Side-chain swaps in a minibinder against decarboxylase CPUR_05434

A lone tryptophan stands out among methionines, histidines and charged side chains on one largely helical face of decarboxylase CPUR_05434, from leotiomyceta. The binder modelled against this face has 67 residues and two helices.

Target: MKMGMAKHSPRNKEYLCLTICGYRKEGMSEEAYRNHMVNVSAPMTKDLMVKYGIRRWTQIHNQNATRALMAELFDPQMCRLADFDCFSQVVFDNIEDYKRMKQDPWYKKHLMHDHEMFADTKRSMMTIGWIKEFVVDGKAV

Starting binder: SSSDNVTPEQLLQNMKNFVEMLAKDEAEQQKRGGGDAPYTPEENKKFLEKLMKKYEEFVEDMKEELQ

Modelled complex:
Amino acid sequence: MKMGMAKHSPRNKEYLCLTICGYRKEGMSEEAYRNHMVNVSAPMTKDLMVKYGIRRWTQIHNQNATRALMAELFDPQMCRLADFDCFSQVVFDNIEDYKRMKQDPWYKKHLMHDHEMFADTKRSMMTIGWIKEFVVDGKAV
Amino acid sequence: SSSDNVTPEQLLQNMKNFVEMLAKDEAEQQKRGGGDAPYTPEENKKFLEKLMKKYEEFVEDMKEELQ
Repeated sequence: MKMGMAKHSPRNKEYLCLTICGYRKEGMSEEAYRNHMVNVSAPMTKDLMVKYGIRRWTQIHNQNATRALMAELFDPQMCRLADFDCFSQVVFDNIEDYKRMKQDPWYKKHLMHDHEMFADTKRSMMTIGWIKEFVVDGKAV
Repeated sequence: SSSDNVTPEQLLQNMKNFVEMLAKDEAEQQKRGGGDAPYTPEENKKFLEKLMKKYEEFVEDMKEELQ
């Protein structure tokens, strides 16, 4: 009988998060950019991500309507605003899972160059770090 | 759940919709005074046709994988 909570909750394990800070191609509308990523790229890719143990894949689309909301949150002590069009975040246990996915023949045939259709890869940036969660769906964790 | 995933047919429609949006964006650039567009209409048409063929190949492979 357990004492009311598991000693090894999955939420206590630390995962890596790769963040792609993306810019859309010159001349592409923000509507077309988001549409491709959500309705084309993600459906093409997510099953392969599941195959290789990706824990989470999320996107944040910074469109004009949401950028305007920053005026309601203005803070004179922290007023520098980033201008990336999207943050795409992939969460995984270890770097080797991500690397194995990119070596999959399906990835190489269909997915490796998909970003060239919508992304300005010369300006886009990447970072990788540890993800930690404290509130999920309105509940402290 | 299979109900949360798009079917191959729906995915192909999404791909067609995206190609249409690209064509619309290019037309808007031409309309706005012909700023220095990077491609001619003929080049853009060839690009979009090539893109659609790649999408059709993906969907056919997807259908074969699901069988």

All structures and binding outcomes here are computational predictions, not measurements. Each design makes swaps in the parent, the best binder so far, and is compared with it.

What follows from Asp4→Pro, Phe18→Gln and Glu57→Lys?

Result: The design is disfavored by the calculation. Phe18 rests against target Ala32 and His36, whereas glutamine hydrogen-bonds to the Ala32 backbone and Asn35 but offers less nonpolar surface. Lys57 replaces a salt bridge to target Lys109 with a likely repulsion. Pro4 loses only a marginal contact with target Lys46.

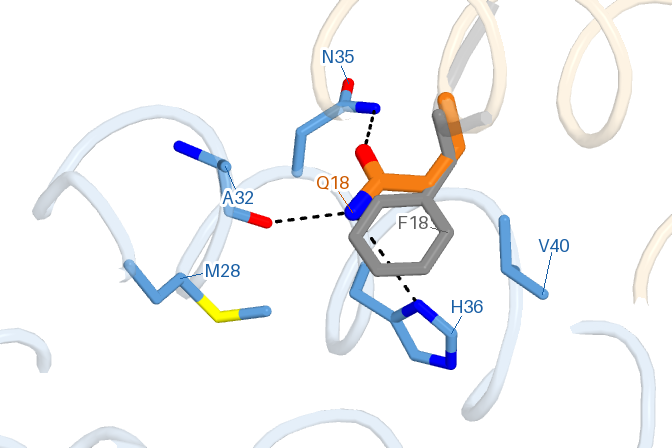
Phe18→Gln, with the old side chain gray, the new one orange, and target residues including Ala32, Asn35 and His36 blue. Only one of the repeated predictions is pictured each time, with dashes for its possible hydrogen bonds; the text follows the consensus of the predictions, so the two can differ.

How do Asn14→Tyr, Met15→Trp and Tyr55→Leu fare?

Result: They are predicted to be very damaging. In the parent, Asn14 hydrogen-bonds to the backbone of target Asn39, Met15 lies on Val40 and Met44, and Tyr55 hydrogen-bonds to His36. The variant cannot be placed reliably, so crowding by tryptophan and lost hydrogen bonds are only possible causes.

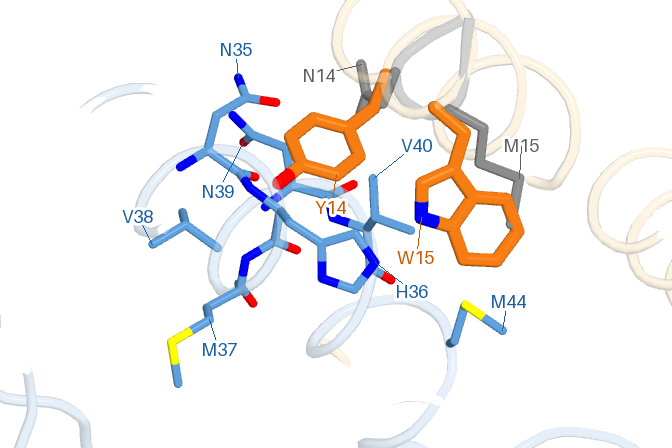
Met15→Trp and Asn14→Tyr, overlaid on the parent's pose, near target Asn39, Val40 and Met44.

What about Phe18→His with Leu22→Ile?

Result: This is a poorer predicted binder. His18 keeps contact with target Ala32 and His36 and hydrogen-bonds to Asn35 and His36, which may not repay burying a polar ring. Ile22 loses a faint contact with target Met28, and binder Asp25 no longer nestles against target Ser29.

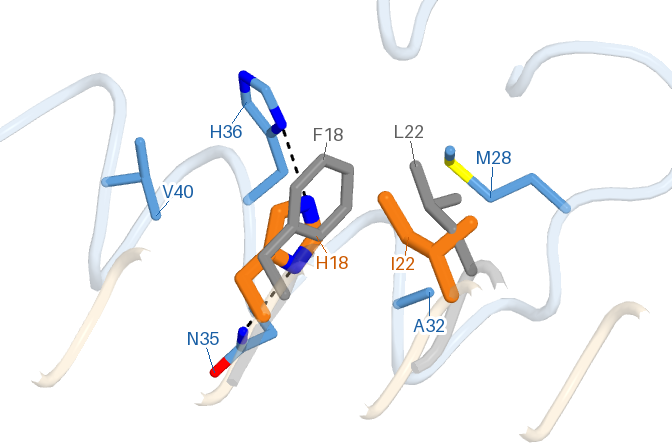
Phe18→His and Leu22→Ile beside target Met28, Ala32 and His36.

What happens with Asn14→Met, Met21→Tyr and Phe58→Val?

Result: These swaps are expected to hurt badly, and no dependable complex emerges. Valine is probably too short to span target Met44, Trp106 and His110 as Phe58 does. Met14 lacks the side-chain amide that likely supplies the hydrogen bond to target Asn39, and Tyr21 adds bulk where methionine meets target Ala32.

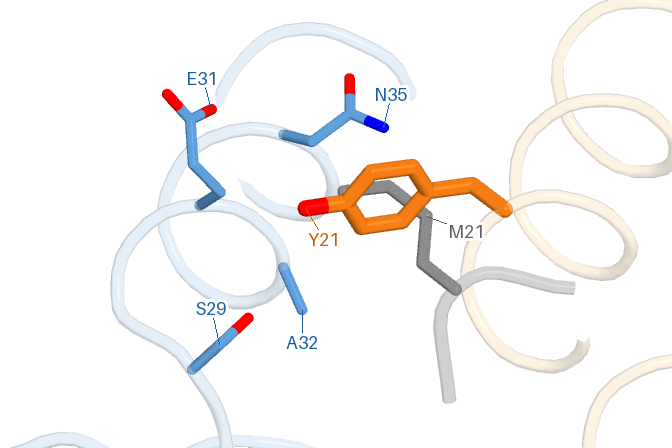
Met21→Tyr near target Glu31, Ala32 and Asn35.

How does the pair Met21→Leu and Gln29→Lys compare?

Result: It is predicted to be tolerated, without gain, so the parent stays. Leu21 retains methionine's contacts with target Ala32 and Asn35 but loses Glu31. Lys29 settles against target Gly27, which glutamine only grazes.

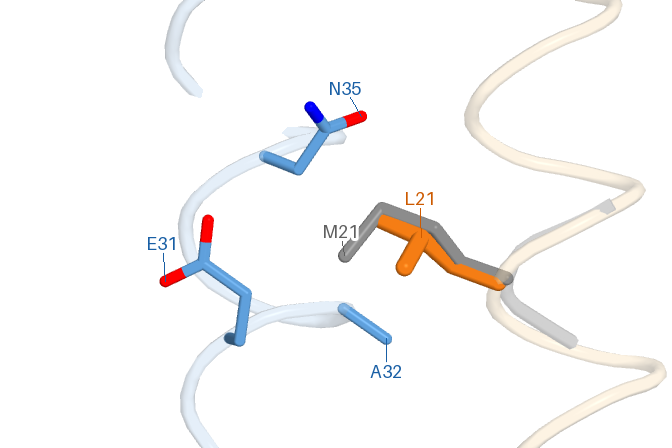
Met21→Leu beside target Glu31, Ala32 and Asn35.

What if Met21→Leu comes with Tyr39→His and Glu65→Ala?

Result: The design is favored by the calculation and becomes the parent. Leu21, like methionine, covers target Glu31, Ala32 and Asn35. Before and after, binder position 39 has no lasting partner and position 65 only brushes target Trp106. These contacts do not explain the gain.

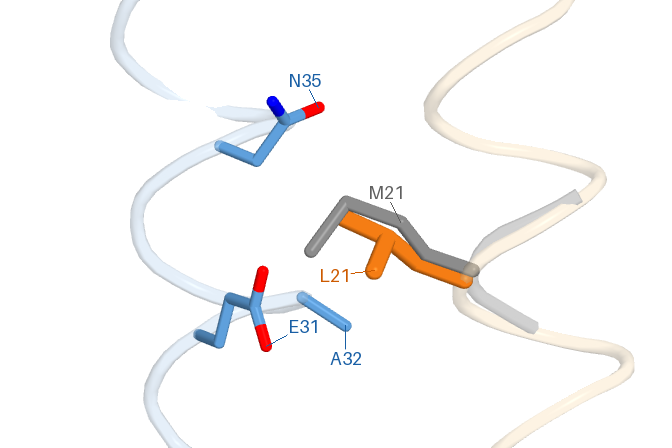
Met21→Leu with target Glu31, Ala32 and Asn35.

Where do Phe18→Met and Glu57→Ile lead?

Result: Predicted binding is about level, and the parent stays. Met18 keeps target Ala32 and His36 and adds Asn35, Val40 and Phe118, the last of which binder Leu22 also reaches. This wider packing may offset losing the Glu57 salt bridge to target Lys109 and binder Tyr55's hydrogen bond to target His36.

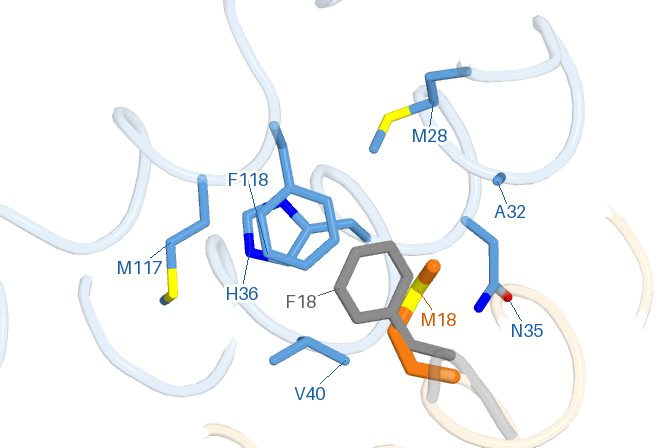
Phe18→Met among target Ala32, His36, Val40 and Phe118.

What comes of Leu21→Met, Glu26→Gln and Ala65→Glu?

Result: The swaps are predicted to be neutral and are not kept. Met21 meets the same target residues as leucine, Glu65 leans on target Trp106, and binder position 26 stays unengaged. Position 21 seems to accept either aliphatic side chain.

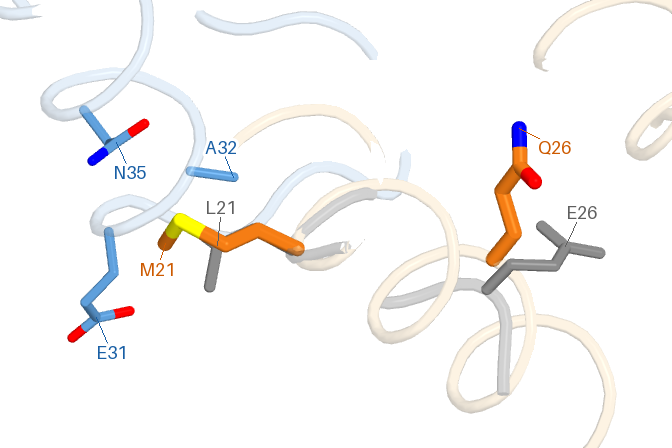
Leu21→Met and Glu26→Gln, shown with target Glu31, Ala32 and Asn35.

How do Met15→Arg, Phe18→Trp and Leu21→Asp fare?

Result: The calculation strongly disfavors them and finds no trustworthy pose. Charges replace the nonpolar side chains lying on target Val40, Met44 and Ala32, and Asp21 might repel target Glu31. Tryptophan may also be too large for the space beside target His36.

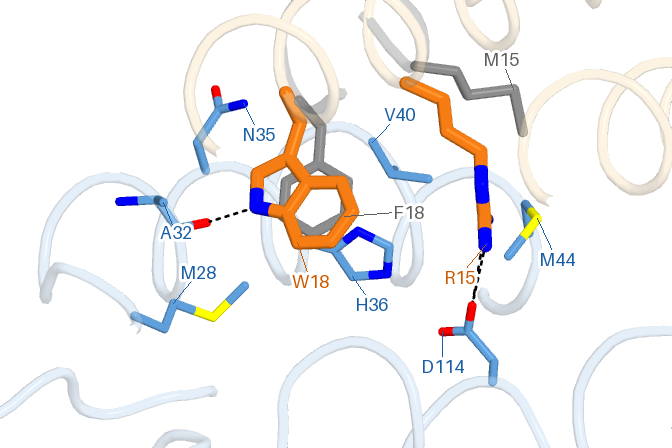
Phe18→Trp and Met15→Arg near target His36, Val40 and Met44.

What about Asp25→Asn with Tyr55→Thr?

Result: This is a far poorer predicted binder, with uncertain placement. Asp25 hydrogen-bonds to both the backbone and side chain of target Ser29, a role that may suit a carboxylate better than an amide. Threonine probably cannot reach target His36 and Val40 as Tyr55 does. Either swap could be responsible.

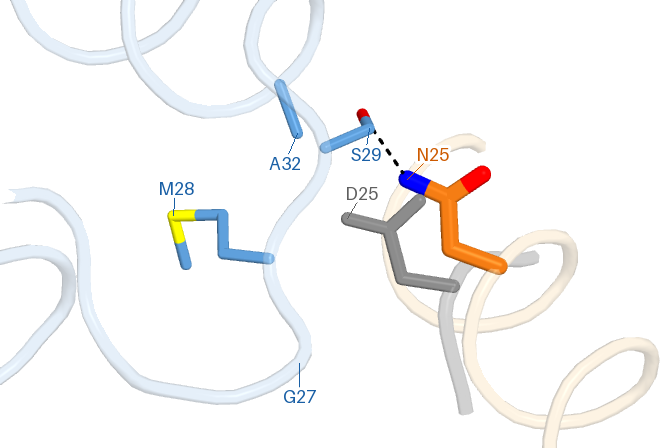
Asp25→Asn beside target Met28 and Ser29.

What follows from Met15→Trp, Asp25→Tyr and Phe58→Asn?

Result: They are expected to hurt greatly. Without a credible pose, the new contacts are unknown. The swaps plausibly crowd target Val40, break the hydrogen bonds to Ser29 and strip aromatic cover from Met44, Trp106 and His110.

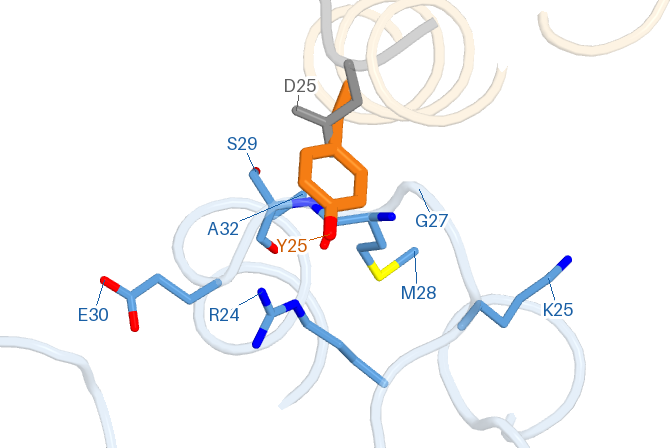
Asp25→Tyr, overlaid on the parent's pose, near target Gly27, Met28 and Ser29.

What happens with Gly33→Leu, Glu49→Asp and Leu66→Glu?

Result: The set is predicted to be advantageous and is carried forward. None of these positions holds a target contact before or after, so the interface offers no explanation. Replacing glycine might steady the binder's first helix.

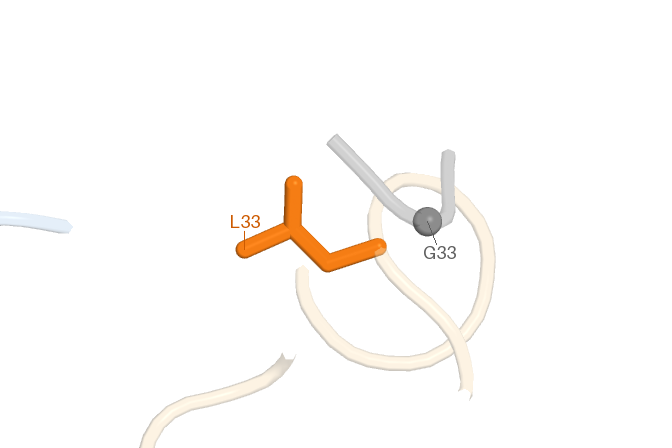
Gly33→Leu, with no target residue close enough to draw.

How do Phe18→Thr, Glu57→Tyr and Asp61→Trp compare?

Result: They are predicted to be severely damaging. Glu57 and Asp61 both form salt bridges with target Lys109, and Asp61 hydrogen-bonds to His110. Tyr57 and Trp61 instead rest on target His110 and Trp106 respectively. Thr18 hydrogen-bonds to target Asn35 and touches Phe118 but leaves Ala32. The new contacts apparently cannot replace the lost charge pairing and ring.

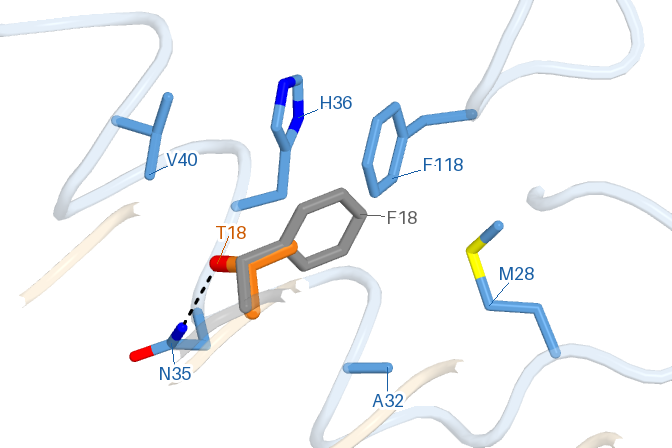
Phe18→Thr among target Ala32, Asn35, His36 and Phe118.

Where do Leu11→Tyr, Asp25→Gly and Tyr55→Ile lead?

Result: The design is heavily disfavored by the calculation, and its position on the target is unresolved. Tyr11 enlarges a side chain that sits on target Pro43. Gly25 and Ile55 lack the groups that hydrogen-bond to target Ser29 and His36, a likely cost.

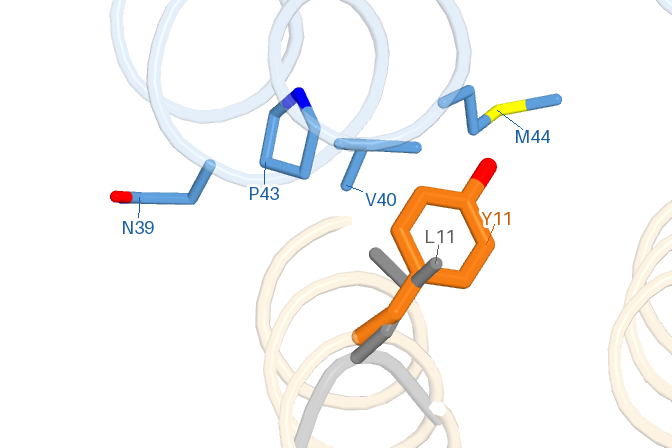
Leu11→Tyr, overlaid on the parent's pose, near target Pro43 and Met44.

What comes of Asp25→Glu, Ala27→Glu and Tyr55→Asp?

Result: They give a much poorer predicted binder with no settled pose. Glu25 keeps its charge but may overshoot target Ser29, while Asp55 would put a charge near nonpolar target Val40. Binder Ala27 has no regular contact to lose.

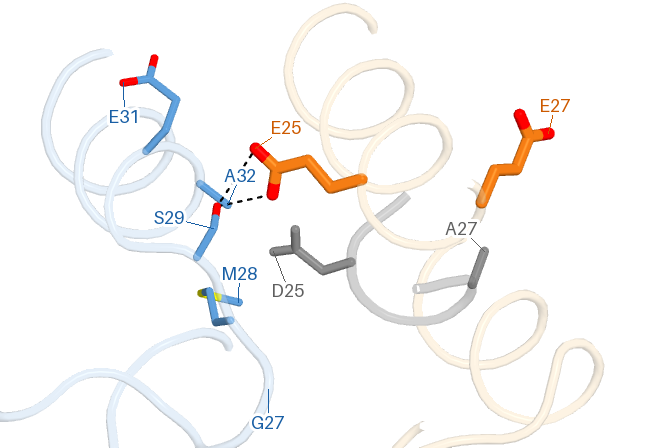
Asp25→Glu and Ala27→Glu, shown with target Met28, Ser29 and Glu31.

What about Glu26→Met with Lys50→Gln?

Result: The pair is expected to help, and this design becomes the parent. Neither position engages the target before or after. However, binder Phe18 gains target Val40 and Phe118, and binder Leu22 also meets Phe118, suggesting an indirect improvement in how the first helix sits.

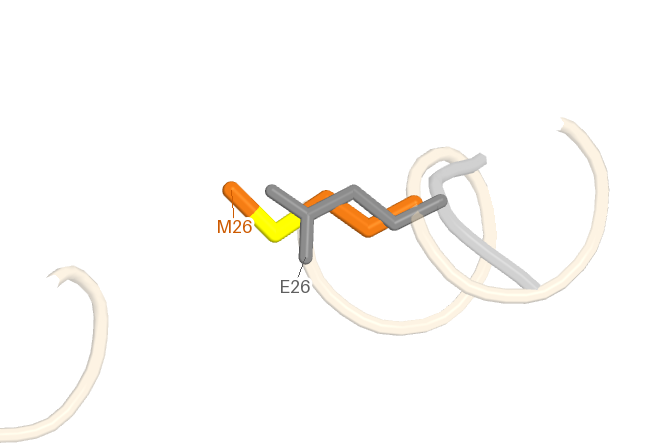
Glu26→Met, with no target residue near enough to show.

How do Leu11→Phe, Gln29→Lys and Pro38→Leu fare?

Result: The calculation disfavors them. Phe11 keeps leucine's contact with target Pro43 and adds Met44, Lys29 merely skims target Gly27, and binder position 38 remains unengaged. The contacts leave the decline unexplained, though losing proline might loosen the binder's loop.

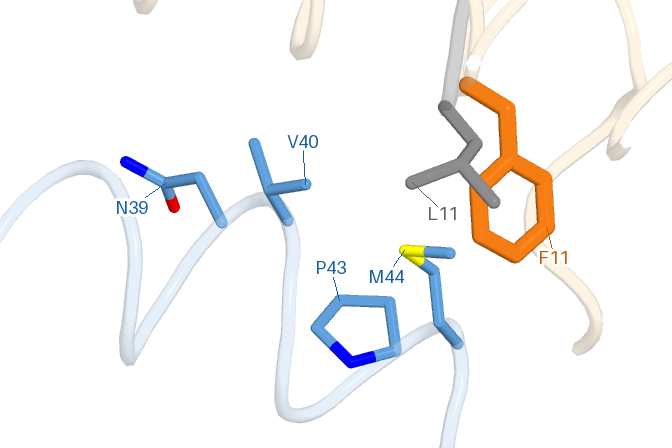
Leu11→Phe beside target Pro43 and Met44.

The best design overall carries Met21→Leu, Glu26→Met, Gly33→Leu, Tyr39→His, Glu49→Asp, Lys50→Gln, Glu65→Ala and Leu66→Glu. It is a far better predicted binder than the start, with a confidently modelled interface.

Final binder: SSSDNVTPEQLLQNMKNFVELLAKDMAEQQKRLGGDAPHTPEENKKFLDQLMKKYEEFVEDMKEAEQ

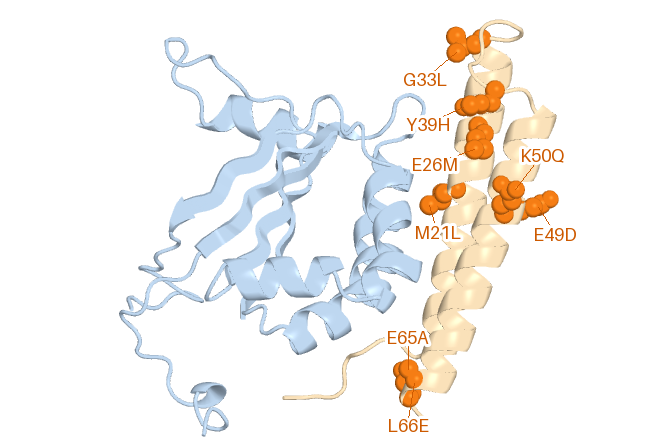
The final complex, with the target pale blue, the binder pale orange, and side chains that differ from the start as orange spheres.

Against this target, the predictions favor a nonpolar stripe along the binder's first helix: Leu11 on target Pro43, Met15 on Val40 and Met44, Phe18 on Ala32, His36 and Phe118, leucine or methionine at 21 on Ala32, and Leu22 on Met28 and Phe118. Methionine may also serve at 18. On the second helix, Phe47 and Leu51, never swapped, cover target Met117 and Phe118, while aromatic Tyr55 lies on Val40 and Phe58 on Trp106.

The favored designs also keep polar anchors: binder Asn14 to target Asn39, Asp25 to Ser29, the Tyr55 hydroxyl to His36 or, in the final model, Asp114, and acidic Glu57 and Asp61 to Lys109. The predictions argue against polar residues at binder position 18, bulk or charge at 15, smaller side chains at 55 and 58, replacing Asp25, and reversing or wholly removing the charge facing target Lys109. Because the swaps come in groups, each warning is an inference. The predicted gains come from keeping this core while varying positions mostly outside the interface.